Design review of a minibinder against a Christiangramia response regulator

The starting design is a helical minibinder of 85 residues that lays its first two helices against a two-component response regulator from Christiangramia. All structures and outcomes here come from comparing computed models, and none was measured.

Target sequence: MKKSVCIIDDDEIYQKIVSKMVERSGSFSEAKYFTQSIQALDYLKNEGSLTEIVLLDINMPQMDGWQLLREISENQPAIFQQTSIYIVSSSIAESDREKAKMFPALKGFITKPITISKLKEVAENKA

Starting design: DEDFDERLYAAYLLYLQKFFKRYFDDFYDNDEALDYFFDVLDDPEEFEDLLIRIERMRDEEDEERFFERYMRRRIREFRRRLRRR

Predicted complex (target, then binder):
């Protein structure tokens, strides 16, 4: 059965390109896109059992990806057991890898831009 | 090989994003433009041509200049297709 994905990234143009790739991949039953991290957090808290995969950009205004992960960890840590969360970033610094240690349930890092090949790998839990 | 194909794909997406940001407000239907640009990647002859060209690039400046010219040409082609409809 195809999985659902939630993609959180404040870059509107990137999201348009990614949504086309998700469509062309044919790998997901449903996709949700959020350009605002606070709206994404609300969705995950209320509908989190409906989302199997999260692709989370770090650099977002108001609430960055690390702050969003902290909110999940403190308030609804069960989401980490129900959802495979990947960090997505243009550049993965050593400081990012150190911060990730605070969230051992993370599935990994994906360098932007995500490709259709990587999307298919994520859908199959092979990333 | 598979890693090199992935590098080309990623580079193409980066420059596609760069050009779409520049031209996005000027286009009527970005969905059709995206389909056109992804169809180019699915064309085996076009993808092979890009692989050969990218293998010969010496640095990021050469790559950027190449994709600048390439994307401008593709945008003109897409616009011509729209006008014929």
């Amino acid at each position: 059965m195809k999985k659902s994905v939630c993609i959180i990234d404040d870059d509107e143009i990137y999201q348009k390109i990614v949504s086309k790739m998700v469509e062309r991949s044919g790998s997901f039953s449903e996709a949700k896109y959020f350009t605002q991290s606070i709206q994404a957090l609300d969705y995950l808290k209320n509908e989190g059992s409906l989302t199997e995969i999260v692709l989370l950009d770090i650099n977002m205004p108001q609430m960055d990806g690390w702050q969003l992960l902290r909110e999940i960890s403190e308030n609804q840590p069960a989401i980490f057991q129900q959802t495979s969360i990947y960090i997505v970033s243009s550049s993965i610094a050593e400081s990012d890898r150190e911060k990730a240690k605070m969230f051992p349930a993370l599935k990994g890092f994906i360098t932007k831009p995500i490709t259709i090949s990587k999307l298919k790998e994520v859908a199959e839990n092979k990333a | 090989d598979e890693d090199f194909d992935e590098r080309l794909y990623a580079a193409y997406l980066l420059y596609l994003q760069k050009f779409f940001k520049r031209y996005f407000d000027d286009f009527y239907d970005n969905d059709e433009a995206l389909d056109y640009f992804f169809d180019v990647l699915d064309d085996p002859e076009e993808f092979e041509d890009l692989l050969i060209r990218i293998e010969r690039m010496r640095d990021e400046e050469d790559e950027e200049r190449f994709f600048e010219r390439y994307m401008r040409r593709r945008i003109r082609e897409f616009r011509r297709r729209l006008r014929r409809r």

Binder helix 1 runs from the target loop carrying Pro113 and Thr115 across a nonpolar patch formed by target Ile13, Tyr14, Ile17 and Met21. Helix 2 meets the same patch with Leu34 and Phe38, while its aspartates pair with target Lys20 and Arg24. Each step mutates the working design, meaning the best binder so far. Residues belong to the binder unless marked as the target's.

Step 1, Leu13→Ile in helix 1, is expected to enhance affinity and is carried forward. Both side chains rest against target Met21, Pro113 and Thr115, so the benefit may come from how the differently branched isoleucine fits that nonpolar spot. Further along the helix, Phe20 replaces Phe24 against target Ile13.

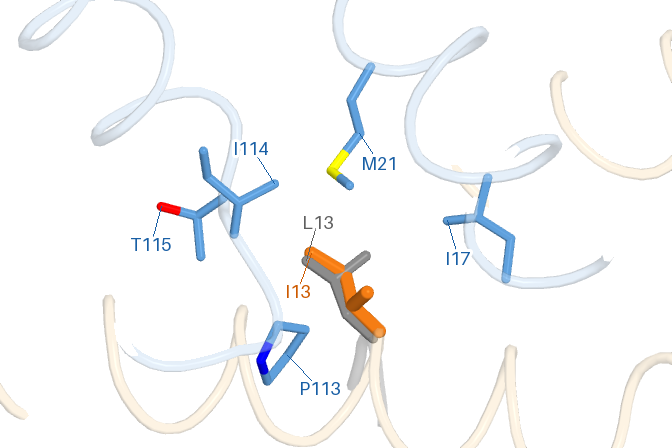
Leu13→Ile, with the old side chain in gray, the new one in orange, and target residues including Met21, Pro113 and Thr115 in blue. Dashes in these pictures mark polar contacts in a single prediction; the discussion ignores those that don't recur across predictions.

Step 2, Phe38→Leu in helix 2, ranks lower, and phenylalanine stays. The ring spans target Ile17, Lys20, Met21 and Arg24. Leucine keeps the two basic partners and adds a backbone hydrogen bond to the arginine, but no longer reaches target Ile17 or Met21. Covering less nonpolar surface is a plausible cost.

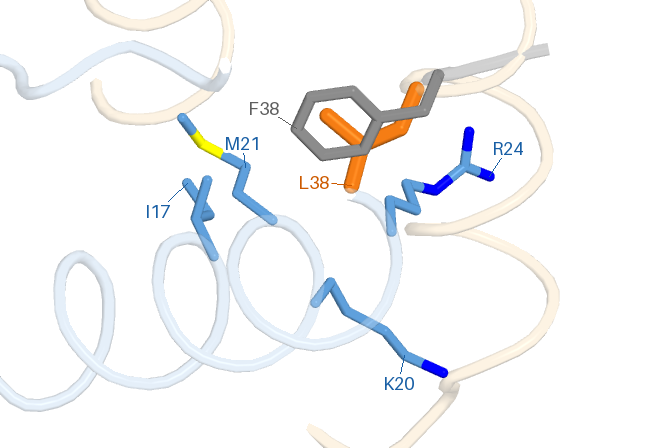
Phe38→Leu beside target Ile17, Lys20, Met21 and Arg24.

Step 3, Gln17→Leu in helix 1, leaves predicted binding essentially unchanged and is not adopted. Leucine gives up the hydrogen bond to target Asp11, remains against target Tyr14 and Ile17, and takes over from Phe20 on target Ile13. Lys21 now forms a salt bridge with target Asp11, so the gains and losses may roughly cancel.

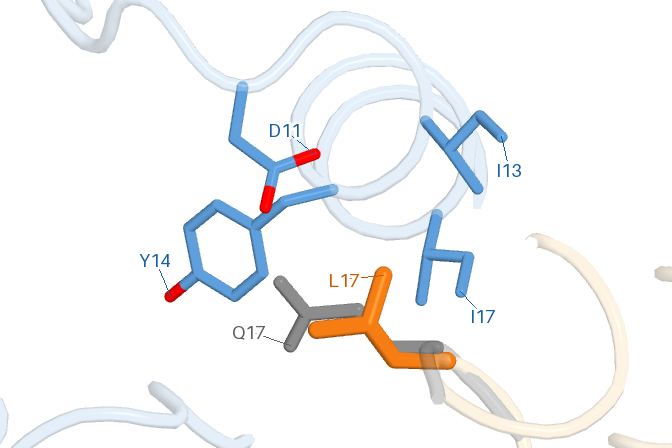
Gln17→Leu with target Asp11, Ile13, Tyr14 and Ile17.

Step 4 combines Gln17→Tyr, Phe38→Met and Asp39→Tyr, and ranks far lower. The variant cannot be placed reliably on the target, so its contacts are unknown. It replaces the hydrogen-bond partner of target Asp11, the ring over target Met21 and an acid paired with target Arg24, and the blame cannot be divided among them.

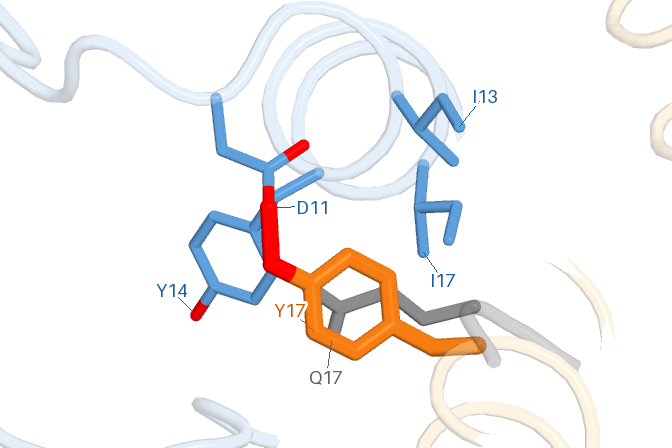
Gln17→Tyr near target Asp11, Ile13, Tyr14 and Ile17.

Step 5 makes Leu34→Ile, Phe38→Leu and Glu63→Leu, with about the same predicted binding, so the working design stands. Ile34 keeps target Ile17 and Lys20 and adds target Lys16, Leu38 again falls short of target Ile17 and Met21, and position 63 in helix 4 has no lasting contact. Binder Ile13 now reaches target Ile17, and Lys21 pairs with target Asp11, which may offset the missing ring.

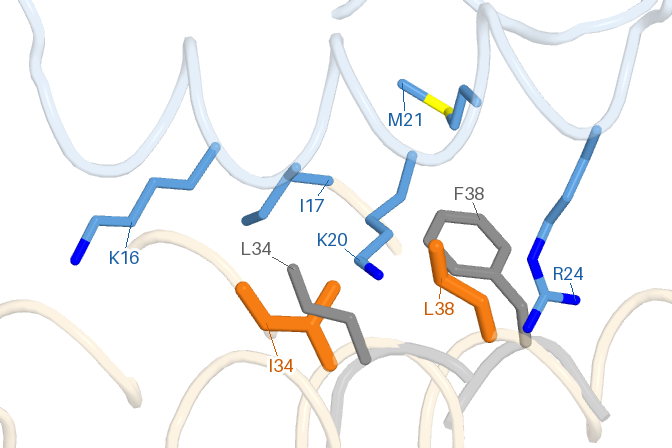
Phe38→Leu and Leu34→Ile with target Lys16, Ile17, Lys20, Met21 and Arg24.

Step 6, with Ile13→Ser, Leu14→Ile and Phe20→Tyr, is expected to reduce affinity greatly. No dependable bound structure emerges. A small polar serine would seem a poor substitute for isoleucine against target Met21 and Pro113, but the other two mutations could also contribute.

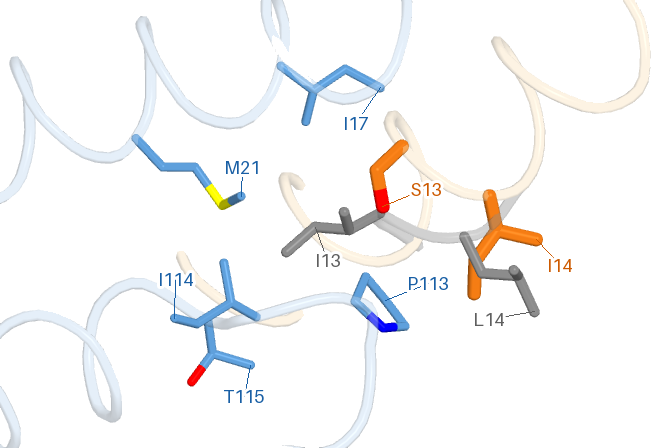
Ile13→Ser and Leu14→Ile near target Met21, Pro113 and Thr115.

Step 7, Leu34→Tyr, gives a variant predicted to bind much more weakly. Tyrosine retains leucine's contacts with target Ile17 and Lys20 and adds target Lys16, but neighboring Asp35 loses its salt bridge to target Arg24. The bulky ring may shift helix 2 enough to spoil that pairing.

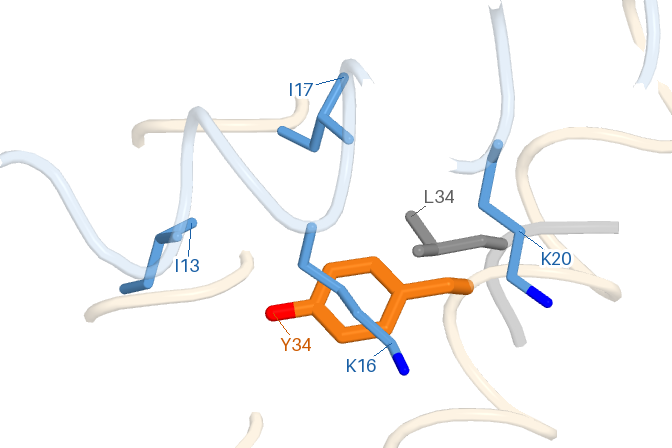
Leu34→Tyr among target Ile13, Lys16, Ile17 and Lys20.

Step 8, Tyr9→Gln in helix 1, reduces predicted binding. Tyrosine lies against target Thr115 and Ile116, whereas glutamine only grazes them and target Ser117. Leu34 also loses touch with target Ile17. A flexible polar chain probably cannot replace the broad packing face of the ring.

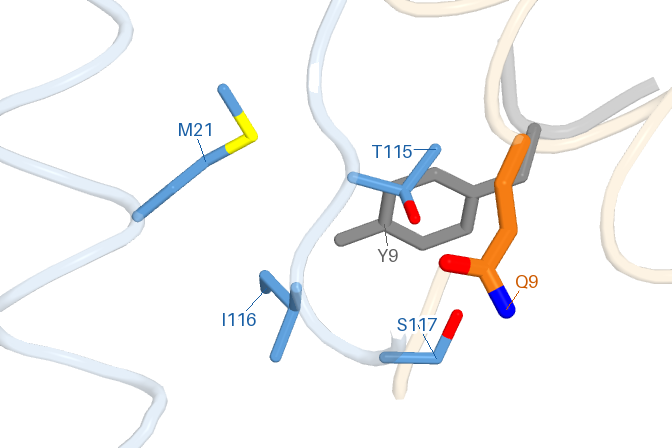
Tyr9→Gln beside target Thr115, Ile116 and Ser117.

Step 9 combines Gln17→Leu, Phe24→Arg and Asn30→Ile. Predicted binding is improved, and all three join Ile13 in the working design. Leu17 again trades a hydrogen bond for packing across target Ile13, Tyr14 and Ile17, with Lys21 taking up target Asp11. Binder Arg24 leans on target Ile13, where Phe24 had no lasting contact, and Ile30 settles against target Lys16, which asparagine only brushed. Since Gln17→Leu alone was neutral, the gain seems to need at least one of the other two mutations.

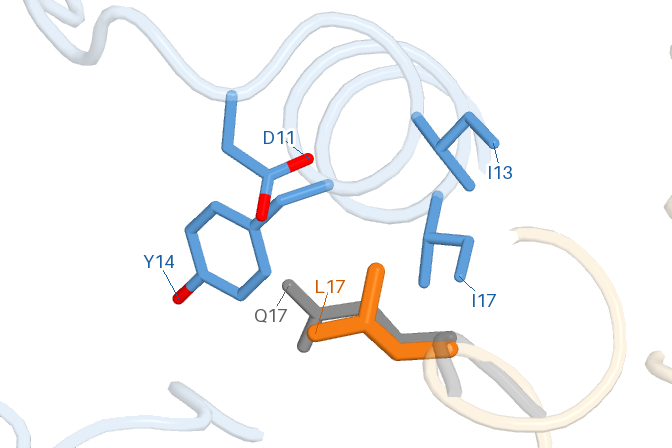
Gln17→Leu against target Asp11, Ile13, Tyr14 and Ile17.

Step 10, with Leu34→Ile, Val40→Thr and Glu63→Leu, ranks far below the new working design. Ile34 holds target Lys16 and Ile17 but loses target Lys20, and Asp35 lets go of target Arg24. Positions 40 and 63 make no regular contact before or after. The mutations at 34 and 63 were tolerated in step 5, so either Thr40 or the different surrounding sequence may be responsible.

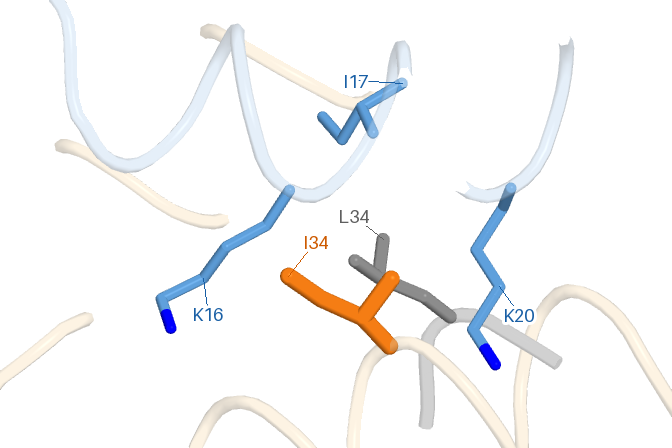
Leu34→Ile with target Lys16, Ile17 and Lys20.

Step 11 makes Leu16→Gln, Asp35→Ser and Phe38→Met, and predicted binding is sharply reduced. The binding arrangement is too uncertain to read. Leu16 and Phe38 both covered target Ile17, and Asp35 bridged target Lys20 and Arg24, so the set probably weakens nonpolar packing and charge pairing together.

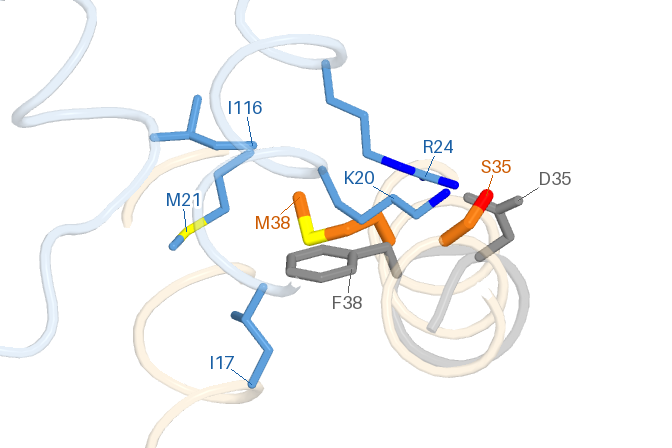
Phe38→Met and Asp35→Ser, overlaid on the earlier design's pose, with target Ile17, Lys20, Met21 and Arg24.

Step 12, with Ala10→Thr, Ile13→Met and Leu14→Gln, is expected to reduce affinity substantially. Thr10 makes firmer contact with target Thr115 than alanine did and hydrogen bonds to the backbone of target Ile116. Met13 keeps target Met21 but exchanges target Pro113 for target Ile17, while Gln14 puts a polar side chain on that proline. Leu34 and Asp35 also stop packing against target Lys20. The new hydrogen bond apparently does not repay these changes.

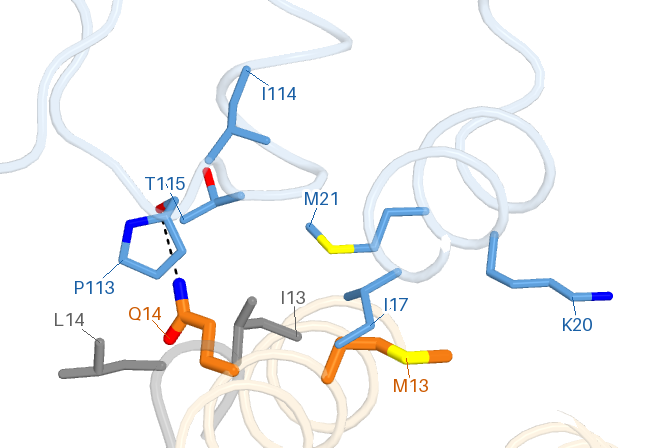
Ile13→Met and Leu14→Gln near target Ile17, Met21, Pro113 and Thr115.

Step 13 brings Tyr9→Ser, Leu17→Asp and Leu34→Ile, and ranks much lower. Serine loses target Ile116 and scarcely reaches target Thr115. Asp17 abandons leucine's nonpolar contacts and sets a negative charge near target Asp11, which should repel it. Ile34 again loses target Lys20, and Asp35 parts from target Arg24. Any of these could contribute.

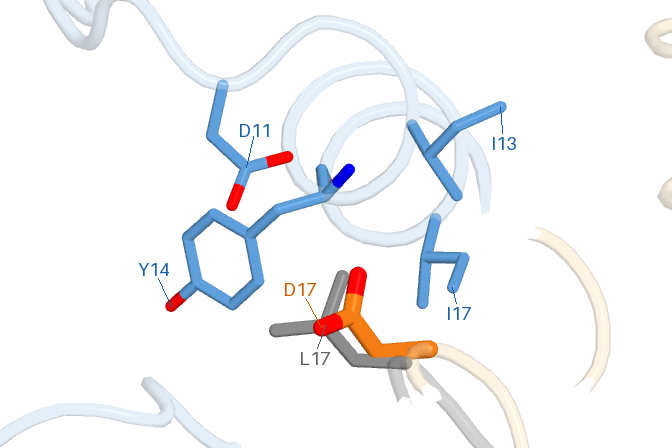
Leu17→Asp with target Asp11, Ile13, Tyr14 and Ile17.

Step 14 makes Leu14→Arg, Leu16→Ile and Phe20→Ile, and the variant is predicted to bind far more weakly. Arg14 only skims target Pro113, where leucine sat closely. Ile16 stays on target Ile17, and Ile20 touches target Ile13 more firmly than phenylalanine did. On helix 2, however, Asp35 and Asp39 both lose their salt bridges to target Arg24, suggesting that changes in one helix alter how the other sits.

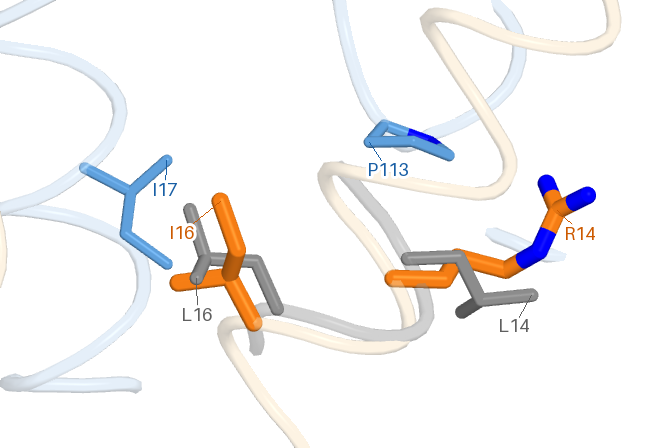
Leu14→Arg and Leu16→Ile beside target Ile17 and Pro113.

Step 15, with Leu16→Met, Phe20→Tyr and Asp31→Gly, greatly reduces predicted binding. The complex cannot be modelled with confidence. Leu16 lay against target Ile17, while the other two residues were marginal to the interface. Glycine could destabilize helix 2, but the contacts do not identify a cause.

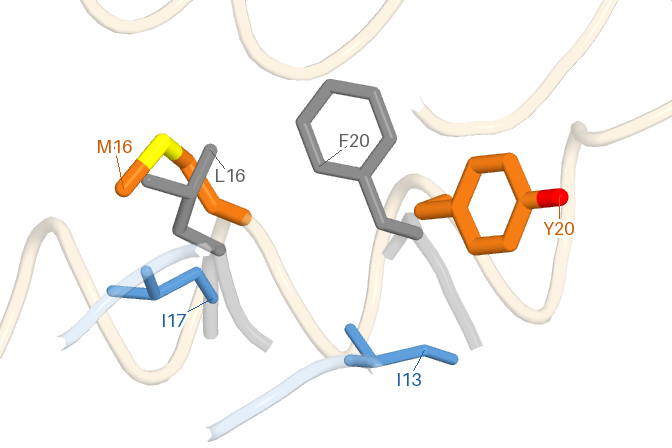
Leu16→Met and Phe20→Tyr near target Ile13 and Ile17.

Step 16, Tyr9→Pro, ranks far lower. Proline loses target Ile116 and keeps only a faint contact with target Thr115, and Glu6 loses both its hydrogen bond and its packing with that threonine. Proline lacks the backbone amide hydrogen that a helix uses, so it probably distorts the start of helix 1 as well as removing the ring.

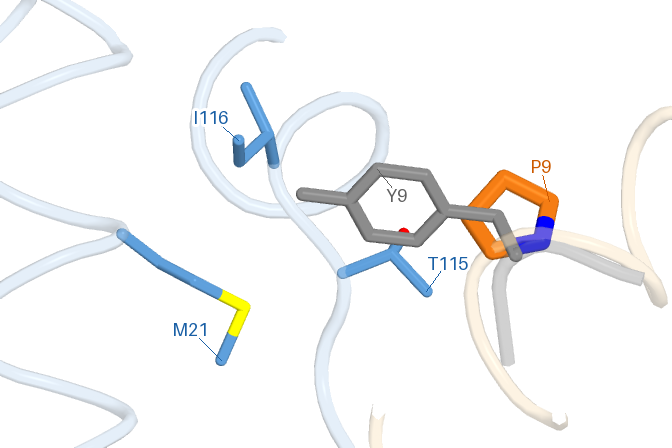
Tyr9→Pro with target Met21, Thr115 and Ile116.

Step 17 combines Leu34→Asp, Asp35→Gln and Asp39→Glu, and expected affinity falls steeply. There is no trustworthy placement to inspect. The set puts a charge where leucine met target Ile17, neutralizes the acid shared by target Lys20 and Arg24, and lengthens another partner of that arginine. The first two look chemically costly, though neither is tested alone.

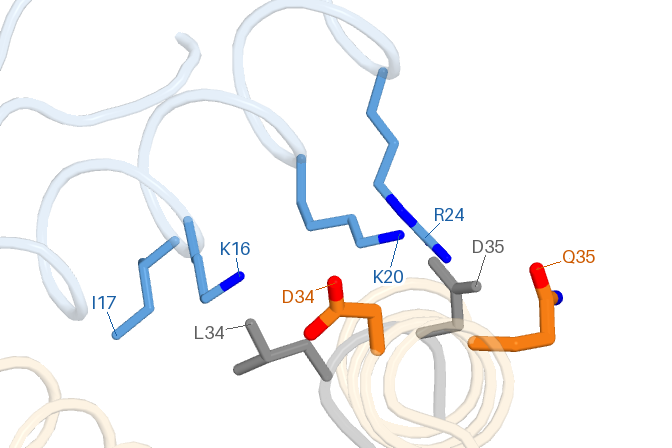
Leu34→Asp and Asp35→Gln, overlaid on the earlier design's pose, with target Lys16, Ile17, Lys20 and Arg24.

Step 18, Glu46→Phe in helix 3, is expected to reduce affinity greatly. Neither side chain stays in touch with the target, so direct contacts do not explain the result. Asp35 does lose its salt bridge and backbone hydrogen bond to target Arg24, hinting at an indirect effect on the binder's shape or position.

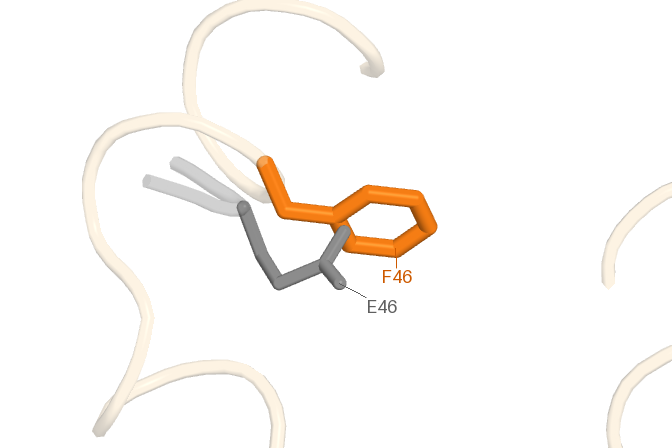
Glu46→Phe, with no target residue near enough to draw.

The best design overall is the one from step 9, which carries Leu13→Ile, Gln17→Leu, Phe24→Arg and Asn30→Ile. It ranks far higher than the start, and its interface is predicted with confidence.

Final design: DEDFDERLYAAYILYLLKFFKRYRDDFYDIDEALDYFFDVLDDPEEFEDLLIRIERMRDEEDEERFFERYMRRRIREFRRRLRRR

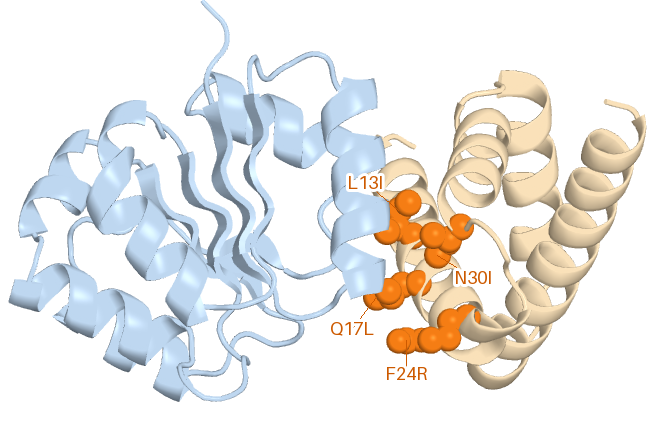
The final complex, with the target in pale blue, the binder in pale orange and the side chains that differ from the start as orange spheres.

For this target, the predictions favor nonpolar cover around target Ile17 and Met21, bordered by complementary charges. On helix 1 that means an aromatic Tyr9 against target Thr115 and Ile116, and isoleucine in preference to leucine at position 13. Leucines at 14, 16 and 17 complete that face, with Glu6 hydrogen bonding to target Thr115 and Lys21 pairing with target Asp11. Leu17, binder Arg24 and Ile30 are favored as a group. On helix 2, the predictions favor a medium-sized aliphatic residue at 34, most dependably leucine, a phenylalanine at 38, and acids at 35, 39 and 42 around target Arg24.

The predictions disfavor glutamine or proline at 9, tyrosine at 34, leucine at 38 on its own, and phenylalanine at 46. Polar replacements at 13, 14, 16 and 34, and an acid at 17 beside target Asp11, also look unfavorable, although they appear only in combinations. The salt bridge from Asp35 to target Arg24 disappears in several of the much lower-ranked variants, even when the mutations lie elsewhere, so it is worth checking in any new model.